Biochemist: The target is arsenate reductase from a Saprospiraceae bacterium: MSELTENPDQLNIYYLPGSETSKQLMALLEESRVPVHTIDLSKDRITPTQVEELLNGLAMQPEELVSKDSPEFKELFPDVDLDTADWLTMIVKHPEIIRRPIAKRGKKVKVIEVPTEILKFIELETY

The starting nanobody, numbered sequentially along its chain, is: EVQLVESGGGVVQPGGSLRLSCVASRIDVRDHVMAWYRQTPGNQRDWLATILVSGRIQYADSVKGRFTVSRDNAKNTVYLQMNSLRPEDTALYYCRDLIDLYWGQGTLVTVSS

Modelled complex:
């Protein structure tokens, strides 16, 4: 269904509400006036294709995309070690466990560790 | 919605054996990561064992060598074979679907003289 984005230059932000990094990131994007499509990891469904696109753009295996130190992961899955395919299934069912925020634009994907990284990730037009 | 029904609990003497069953509905156990936990009064649930989709099985150190997990896909059932039971194995035993995050209601095992 979503093999192609409706706008391949569209900036997509995968985020978890309430995170300080996510709040600061969104504030920078609002000031920059860049159109943003957001995916709320706490409530939005993500597809296996979307997860595969993130993994490919980040050059990660599924387990590497999981934020194992997060409360969301620790509360749900203590003391388990999964196979690669099982990690992919877990990510699709519980997207709130992944590293976030993530910026995606076409095939370019980056986990945003410091909010200002978003500015280098995108090209901003000066008014 | 997923239903998990555990059975096979009971009273057994130390050194005895029991086999617990977890019958699933509305999921196919073959395609899910299934686990066994137990809980004693006043404590958190302890992980015991997990069977992965591939069939690979992991055990907690406390039960390794005494407990065995198996899966019968035709009966949509996961088993916990418990051997060499000890009084400290007395607990409420739960089956869990880790993919959909469902718990069964539990089956009581009492190991007592």
């Amino acid at each position: 269904m979503s093999e192609l984005t409706e706008n391949p230059d569209q900036l997509n932000i995968y985020y978890l509400p309430g995170s300080e990094t996510s709040k600061q990131l969104m504030a920078l994007l609002e000031e920059s006036r860049v159109p943003v499509h957001t995916i709320d990891l706490s409530k939005d469904r993500i597809t296996p294709t979307q997860v595969e696109e993130l993994l490919n753009g980040l050059a990660m295996q599924p387990e590497e995309l999981v934020s194992k130190d997060s409360p969301e992961f620790k509360e749900l899955f203590p003391d388990v070690d999964l196979d690669t395919a099982d990690w992919l299934t877990m990510i699709v069912k519980h997207p709130e466990i992944i590293r976030r925020p993530i910026a995606k634009r076409g095939k370019k994907v980056k986990v945003i560790e410091v909010p200002t990284e978003i500015l280098k990730f995108i090209e901003l037009e000066t008014y | 919605e997923v239903q998990l029904v555990e059975s096979g609990g009971g009273v057994v003497q130390p050194g005895g054996s029991l086999r617990l069953s977890c019958v699933a509905s509305r999921i196919d156990v073959r395609d899910h990561v299934m686990a066994w936990y137990r809980q004693t009064p006043g404590n958190q649930r302890d992980w015991l064992a997990t069977i992965l989709v591939s069939g690979r099985i992991q055990y907690a150190d406390s039960v390794k060598g005494r407990f065995t997990v198996s899966r019968d896909n035709a009966k949509n059932t996961v088993y916990l074979q418990m051997n060499s039971l000890r009084p400290e194995d007395t607990a409420l035993y739960y089956c869990r679907d880790l993919i959909d995050l469902y718990w069964g209601q539990g089956t009581l095992v009492t190991v007592s003289s």

How does it sit?

Structural biologist: CDR2 lies along the target's acidic loop at Asp81, Leu82 and Asp83, and joins CDR1 against helical Asp86. CDR3 meets target Leu76, Phe77, Thr89, Lys93 and His94. All structures and binding outcomes here are computed, with no experiment behind them.

Biochemist: Take the nanobody replacements Val33→Glu in CDR1 and Val53→Met in CDR2. Both valines rest against target Asp86.

Structural biologist: This candidate is predicted to bind far more weakly, and has no reliable pose. Glutamate may repel Asp86, and methionine may be too long.

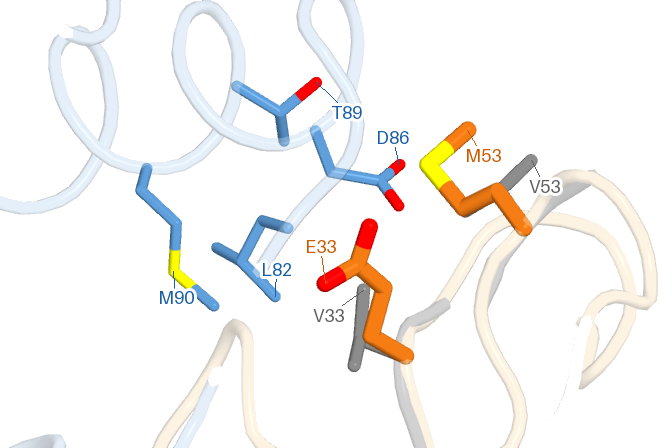
Val33→Glu and Val53→Met overlaid on the earlier pose near Asp86, with old side chains gray, new ones orange and target residues blue. The close-ups each come from a single predicted structure, whose polar contacts are dashed; the text goes by what most predictions agree on, which may be fewer bonds.

Biochemist: What about Leu52→Pro and Gln58→Thr in CDR2? Leucine contacts target Leu82, while glutamine lies against Asp81 and hydrogen-bonds to its backbone.

Structural biologist: They are predicted to be tolerated, leaving the start as the running best. Proline only grazes Leu82, threonine loses the hydrogen bond, and nanobody Arg56 loses its salt bridge to Asp83. New contacts, from Val53's backbone to target Asp86 and from Leu98 to target Pro78, may compensate.

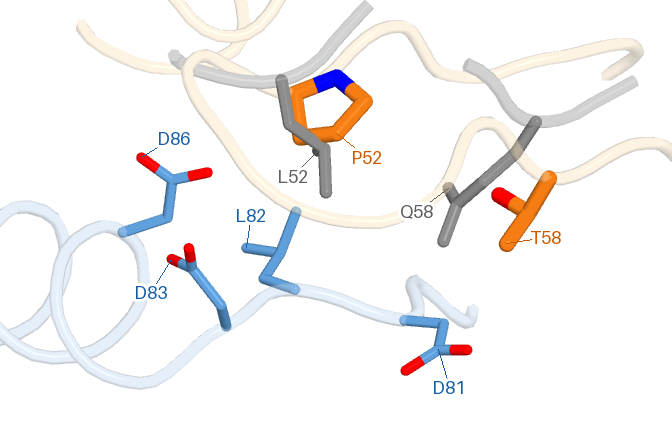
Leu52→Pro and Gln58→Thr beside target Asp81, Leu82, Asp83 and Asp86.

Biochemist: Suppose Leu52→Tyr, against target Leu82, comes with Arg96→Leu in CDR3, where arginine hydrogen-bonds to target Leu76's backbone.

Structural biologist: That candidate is much less likely to bind, by the model. No dependable pose emerges. The ring may crowd the loop, and leucine's side chain cannot donate arginine's hydrogen bond.

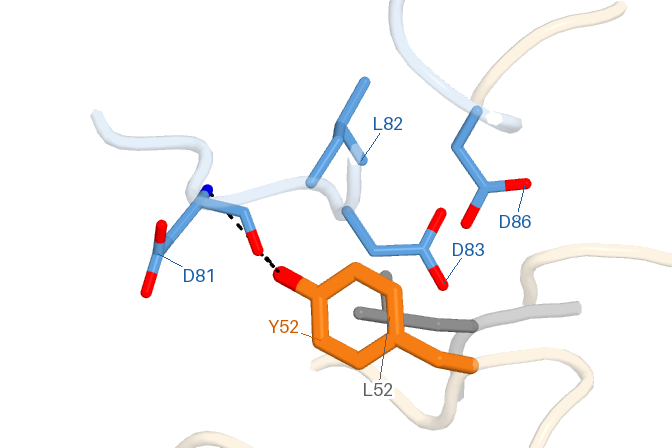
Leu52→Tyr near target Asp81, Leu82, Asp83 and Asp86.

Biochemist: And Val53→Thr with Ile99→Val? Val53 touches target Asp86. Ile99 rests on Thr89 and Lys93, its backbone bonding to His94.

Structural biologist: These are expected to enhance affinity, and both enter the running best. Val99 keeps isoleucine's contacts, while Thr53 hydrogen-bonds to Asp86 through both side chain and backbone. A hydroxyl on a valine-sized residue plausibly suits that carboxylate.

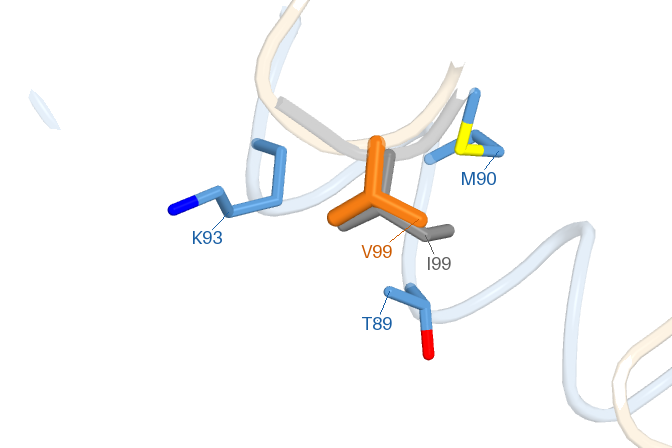
Ile99→Val beside target Thr89, Met90 and Lys93.

Biochemist: From there, consider Leu52→Phe at target Leu82, and Thr53→Asp at those bonds to Asp86.

Structural biologist: The pair is predicted to be severely damaging, with no convincing placement. Aspartate would face another negative charge, and phenylalanine may not fit.

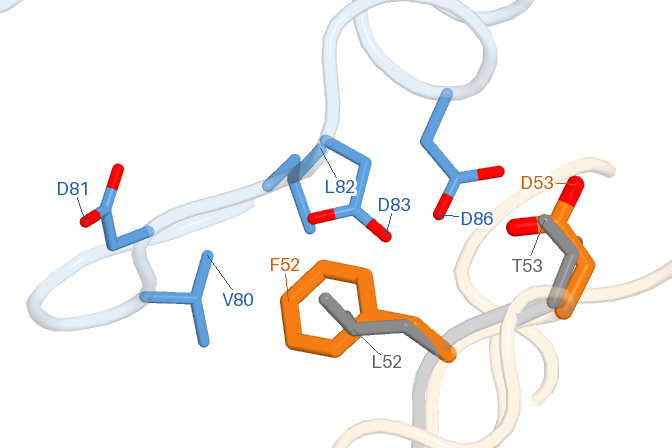
Leu52→Phe and Thr53→Asp overlaid on the earlier pose near target Leu82 and Asp86.

Biochemist: How about Val33→Ile and Ser54→Asn? Valine touches target Asp86, and serine, in CDR2, hydrogen-bonds to Asp83.

Structural biologist: Together they are expected to reduce affinity. Yet isoleucine reaches Leu82 and Met90 as well as Asp86, and asparagine keeps the bond to Asp83. The contacts don't explain the decline.

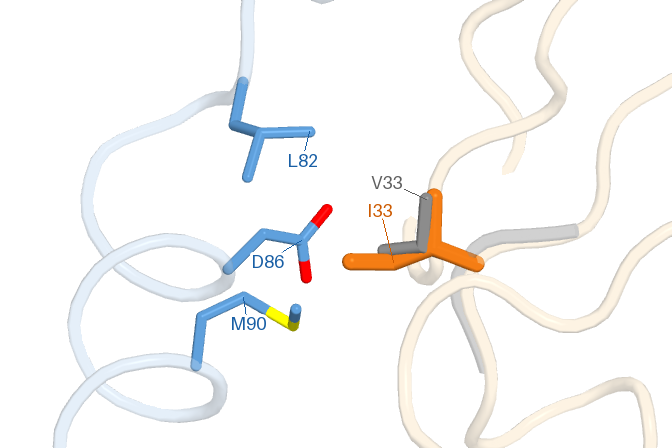
Val33→Ile among target Leu82, Asp86 and Met90.

Biochemist: What if Leu52→Phe accompanies Arg96→Tyr? The old residues meet target Leu82 and the Leu76 backbone, respectively.

Structural biologist: Much weaker binding is predicted, without a trustworthy pose. Crowding at 52 and losing arginine's bond are both plausible causes.

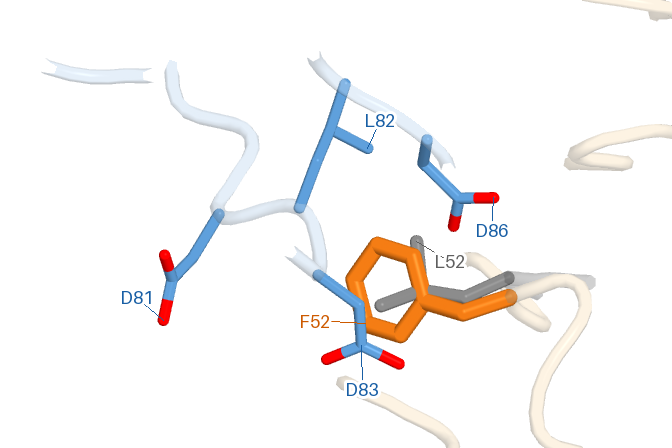
Leu52→Phe near target Asp81, Leu82, Asp83 and Asp86.

Biochemist: In CDR3, take Leu98→Asp and Leu101→Ala. Leu98 brushes target Leu76, Phe77, Met90 and His94, while Leu101 sits against Leu76 and His94.

Structural biologist: This is expected to hurt. Aspartate just skims Phe77 and Pro78, and alanine hardly reaches Leu76 or His94. That largely nonpolar patch probably prefers leucine's hydrocarbon bulk.

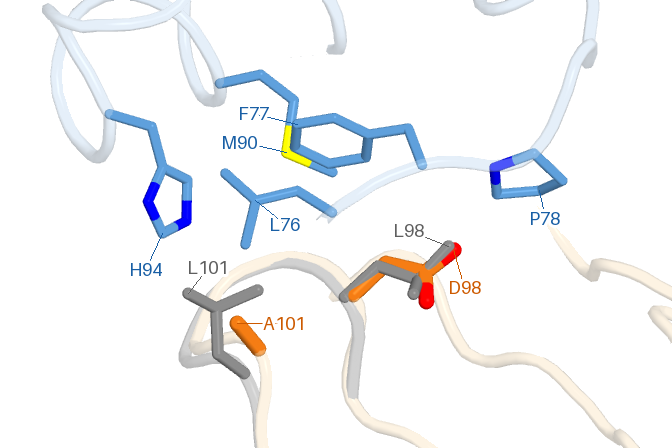
Leu98→Asp and Leu101→Ala near target Leu76, Phe77, Pro78 and His94.

Biochemist: And Leu98→Ile, at those same light contacts, with Thr53→Val, where threonine bonds to target Asp86?

Structural biologist: Predicted affinity is about unchanged, so the running best stays. Valine touches Asp86 without hydrogen bonds, but isoleucine settles against Phe77 and nanobody Val33 gains target Leu82. Better packing may offset the lost bonds.

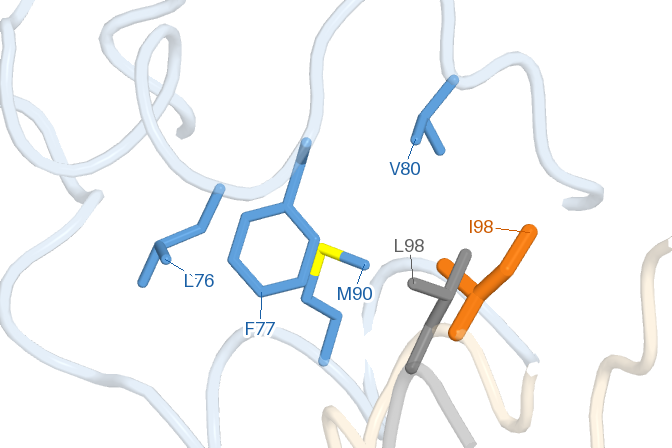
Leu98→Ile near target Leu76, Phe77, Val80 and Met90.

Biochemist: Consider His32→Asn in CDR1 and Leu52→Thr. Histidine has no lasting target contact, and leucine lies against Leu82.

Structural biologist: This candidate is predicted to bind more tightly and becomes the running best. Asn32 also makes no stable contact, but Thr52 keeps Leu82 and hydrogen-bonds to Asp83. Nanobody Val33 gains target Leu82, Arg56 a salt bridge to Asp81, and Gln58 a bond to Asp79's backbone. A compact polar residue may let the loop nestle closer, though Asn32 could contribute indirectly.

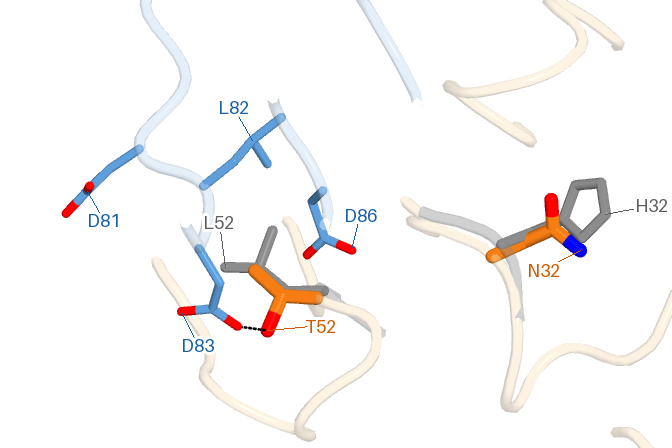
Leu52→Thr and His32→Asn, with target Asp81, Leu82, Asp83 and Asp86.

Biochemist: What of Thr52→Tyr and Thr53→Tyr? The first threonine engages target Leu82 and Asp83, the second Asp86.

Structural biologist: By the model, binding becomes far less likely, and the pose is uncertain. Tyrosine retains a hydroxyl, but its ring probably holds it too far out.

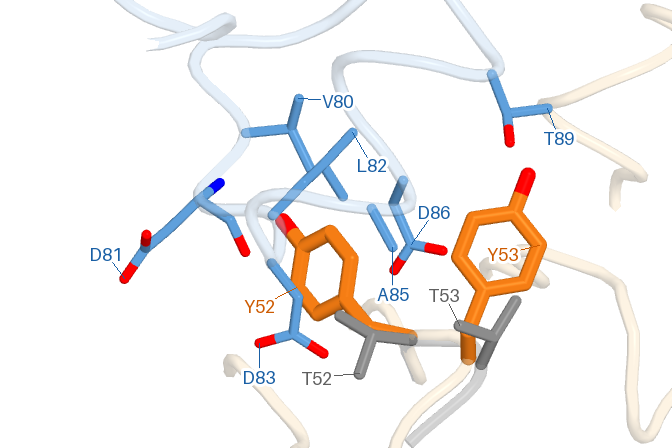
Thr52→Tyr and Thr53→Tyr overlaid on the earlier pose near target Leu82, Asp83 and Asp86.

Biochemist: Take Gln58→Lys and Asp100→Lys. Glutamine contacts target Val80 and Asp81 and bonds to the Asp79 and Asp81 backbones. Asp100, in CDR3, forms a salt bridge with target Lys93.

Structural biologist: They are expected to reduce affinity sharply. Lys58 merely rests on Asp81, Lys100 finds no steady partner, and Arg56 loses its bond to Asp81's backbone, although framework Trp47 gains target Asp79. The lost backbone bonds may matter, as may repulsion from Lys93.

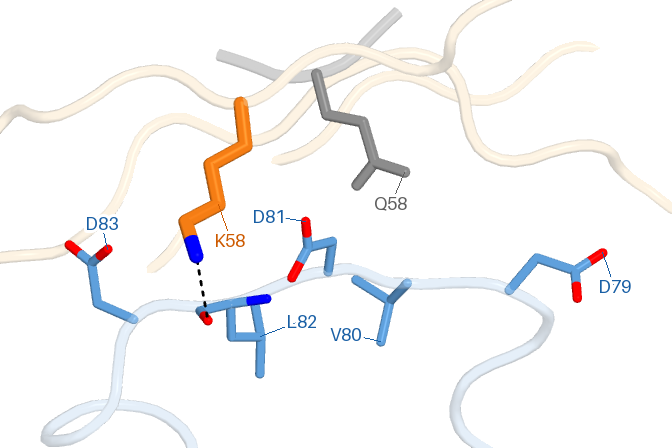
Gln58→Lys beside the target loop from Asp79 to Asp83.

Biochemist: And Ser54→Ala with Asp100→Gly? Serine hydrogen-bonds to target Asp83, and aspartate pairs with Lys93.

Structural biologist: That combination is predicted to be advantageous, and both join the running best. Alanine scarcely touches Asp83 and glycine has no persistent contact, while nanobody Leu98 gains target Val80. Neither polar link appears essential. Smaller residues might let the loops settle, but the contacts explain little of the gain.

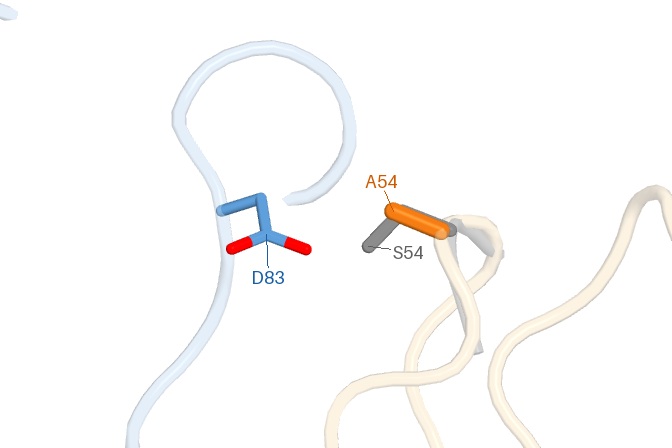
Ser54→Ala beside target Asp83.

Biochemist: What about Thr53→Ile and Arg56→Leu in CDR2? Threonine bonds to target Asp86. Arginine forms salt bridges with Asp81 and Asp83 and bonds to the Asp81 and Leu82 backbones.

Structural biologist: These are expected to hurt badly, and no credible pose results. Two hydrocarbon side chains probably leave the acidic surface short of partners.

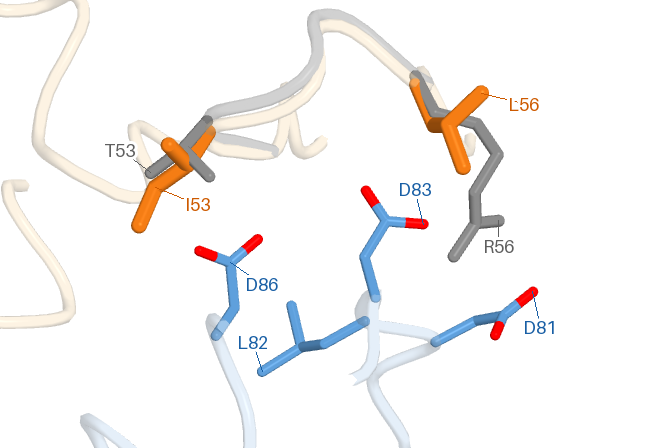
Arg56→Leu and Thr53→Ile overlaid on the earlier pose near target Asp81, Asp83 and Asp86.

Biochemist: Suppose Arg56→Tyr, at that same network, comes with Leu98→Gln, where leucine now lies against target Phe77 and Val80.

Structural biologist: The candidate is predicted to bind more weakly. Tyrosine simply leans on Asp83, glutamine shifts to Pro78, and Gln58 loses its Asp79 bond. Trp47 gains target Val80 and Ala54 a backbone bond to Asp83, apparently too little to replace the salt bridges and nonpolar packing.

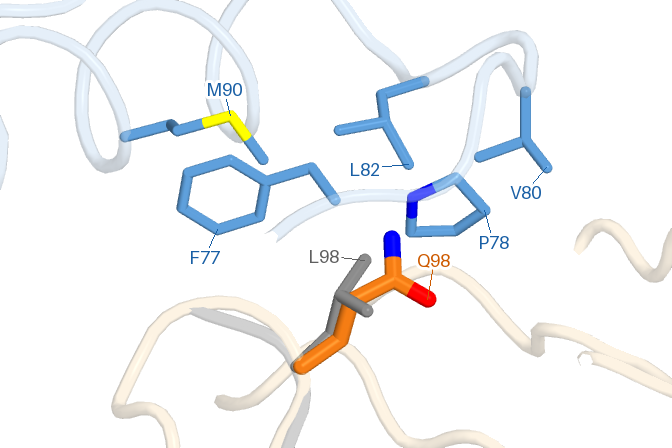
Leu98→Gln near target Phe77, Pro78 and Val80.

Biochemist: And Gln58→Arg with Arg96→Leu? Glutamine holds the target's Asp79 to Asp81 stretch, and arginine the Leu76 backbone.

Structural biologist: A large loss of affinity is predicted. Arg58 forms a salt bridge with Asp81 but lacks glutamine's backbone bonds, and Leu96 makes no sustained contact. Nanobody Trp47 and Thr50 also let go of target Pro78 and Val80. An added charge pair seemingly cannot make up for those losses.

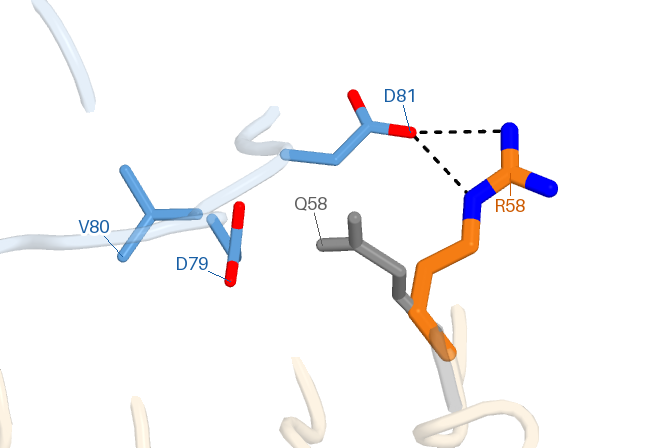
Gln58→Arg beside target Asp79, Val80 and Asp81.

Biochemist: Which design comes out best overall?

Structural biologist: The one carrying His32→Asn, Leu52→Thr, Val53→Thr, Ser54→Ala, Ile99→Val and Asp100→Gly. It has a confidently modelled interface and is predicted to bind far more tightly than the start: EVQLVESGGGVVQPGGSLRLSCVASRIDVRDNVMAWYRQTPGNQRDWLATITTAGRIQYADSVKGRFTVSRDNAKNTVYLQMNSLRPEDTALYYCRDLVGLYWGQGTLVTVSS

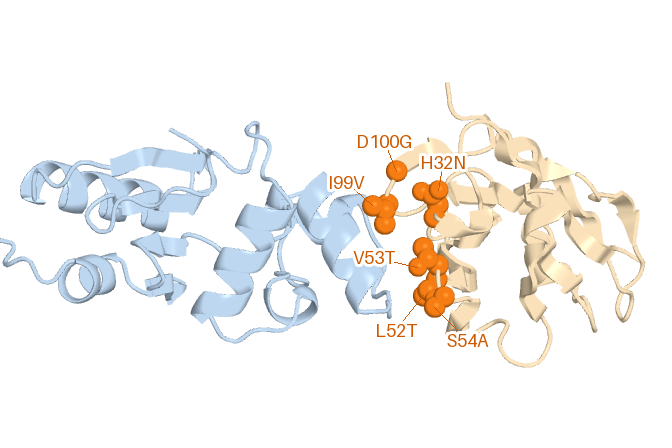
The final complex, target pale blue and nanobody pale orange, with side chains that differ from the start as orange spheres.

Biochemist: So what does this target want from a binder?

Structural biologist: Replacements came in pairs, so individual roles remain inferences. Along the acidic stretch, the predictions favor compact hydrogen-bond donors: nanobody Thr52 for target Asp83 and Thr53 for Asp86, though valine can serve at 53. They favor Arg56 across Asp81 and Asp83, with Gln58 and Arg96 gripping exposed target backbone.

The nonpolar contacts suit aliphatic residues: Val33 on target Leu82, Leu98 on Phe77 and Val80, Val99 on Thr89, Met90 and Lys93, and Leu101 on Leu76, Phe77 and His94. Positions 54 and 100 can be very small.

The predictions argue against aromatic rings at 52, larger residues at 53, acids facing Asp86, polar residues at 98, and giving up either arginine. Even beside this acidic loop, candidates with a positive charge at 58 fare poorly.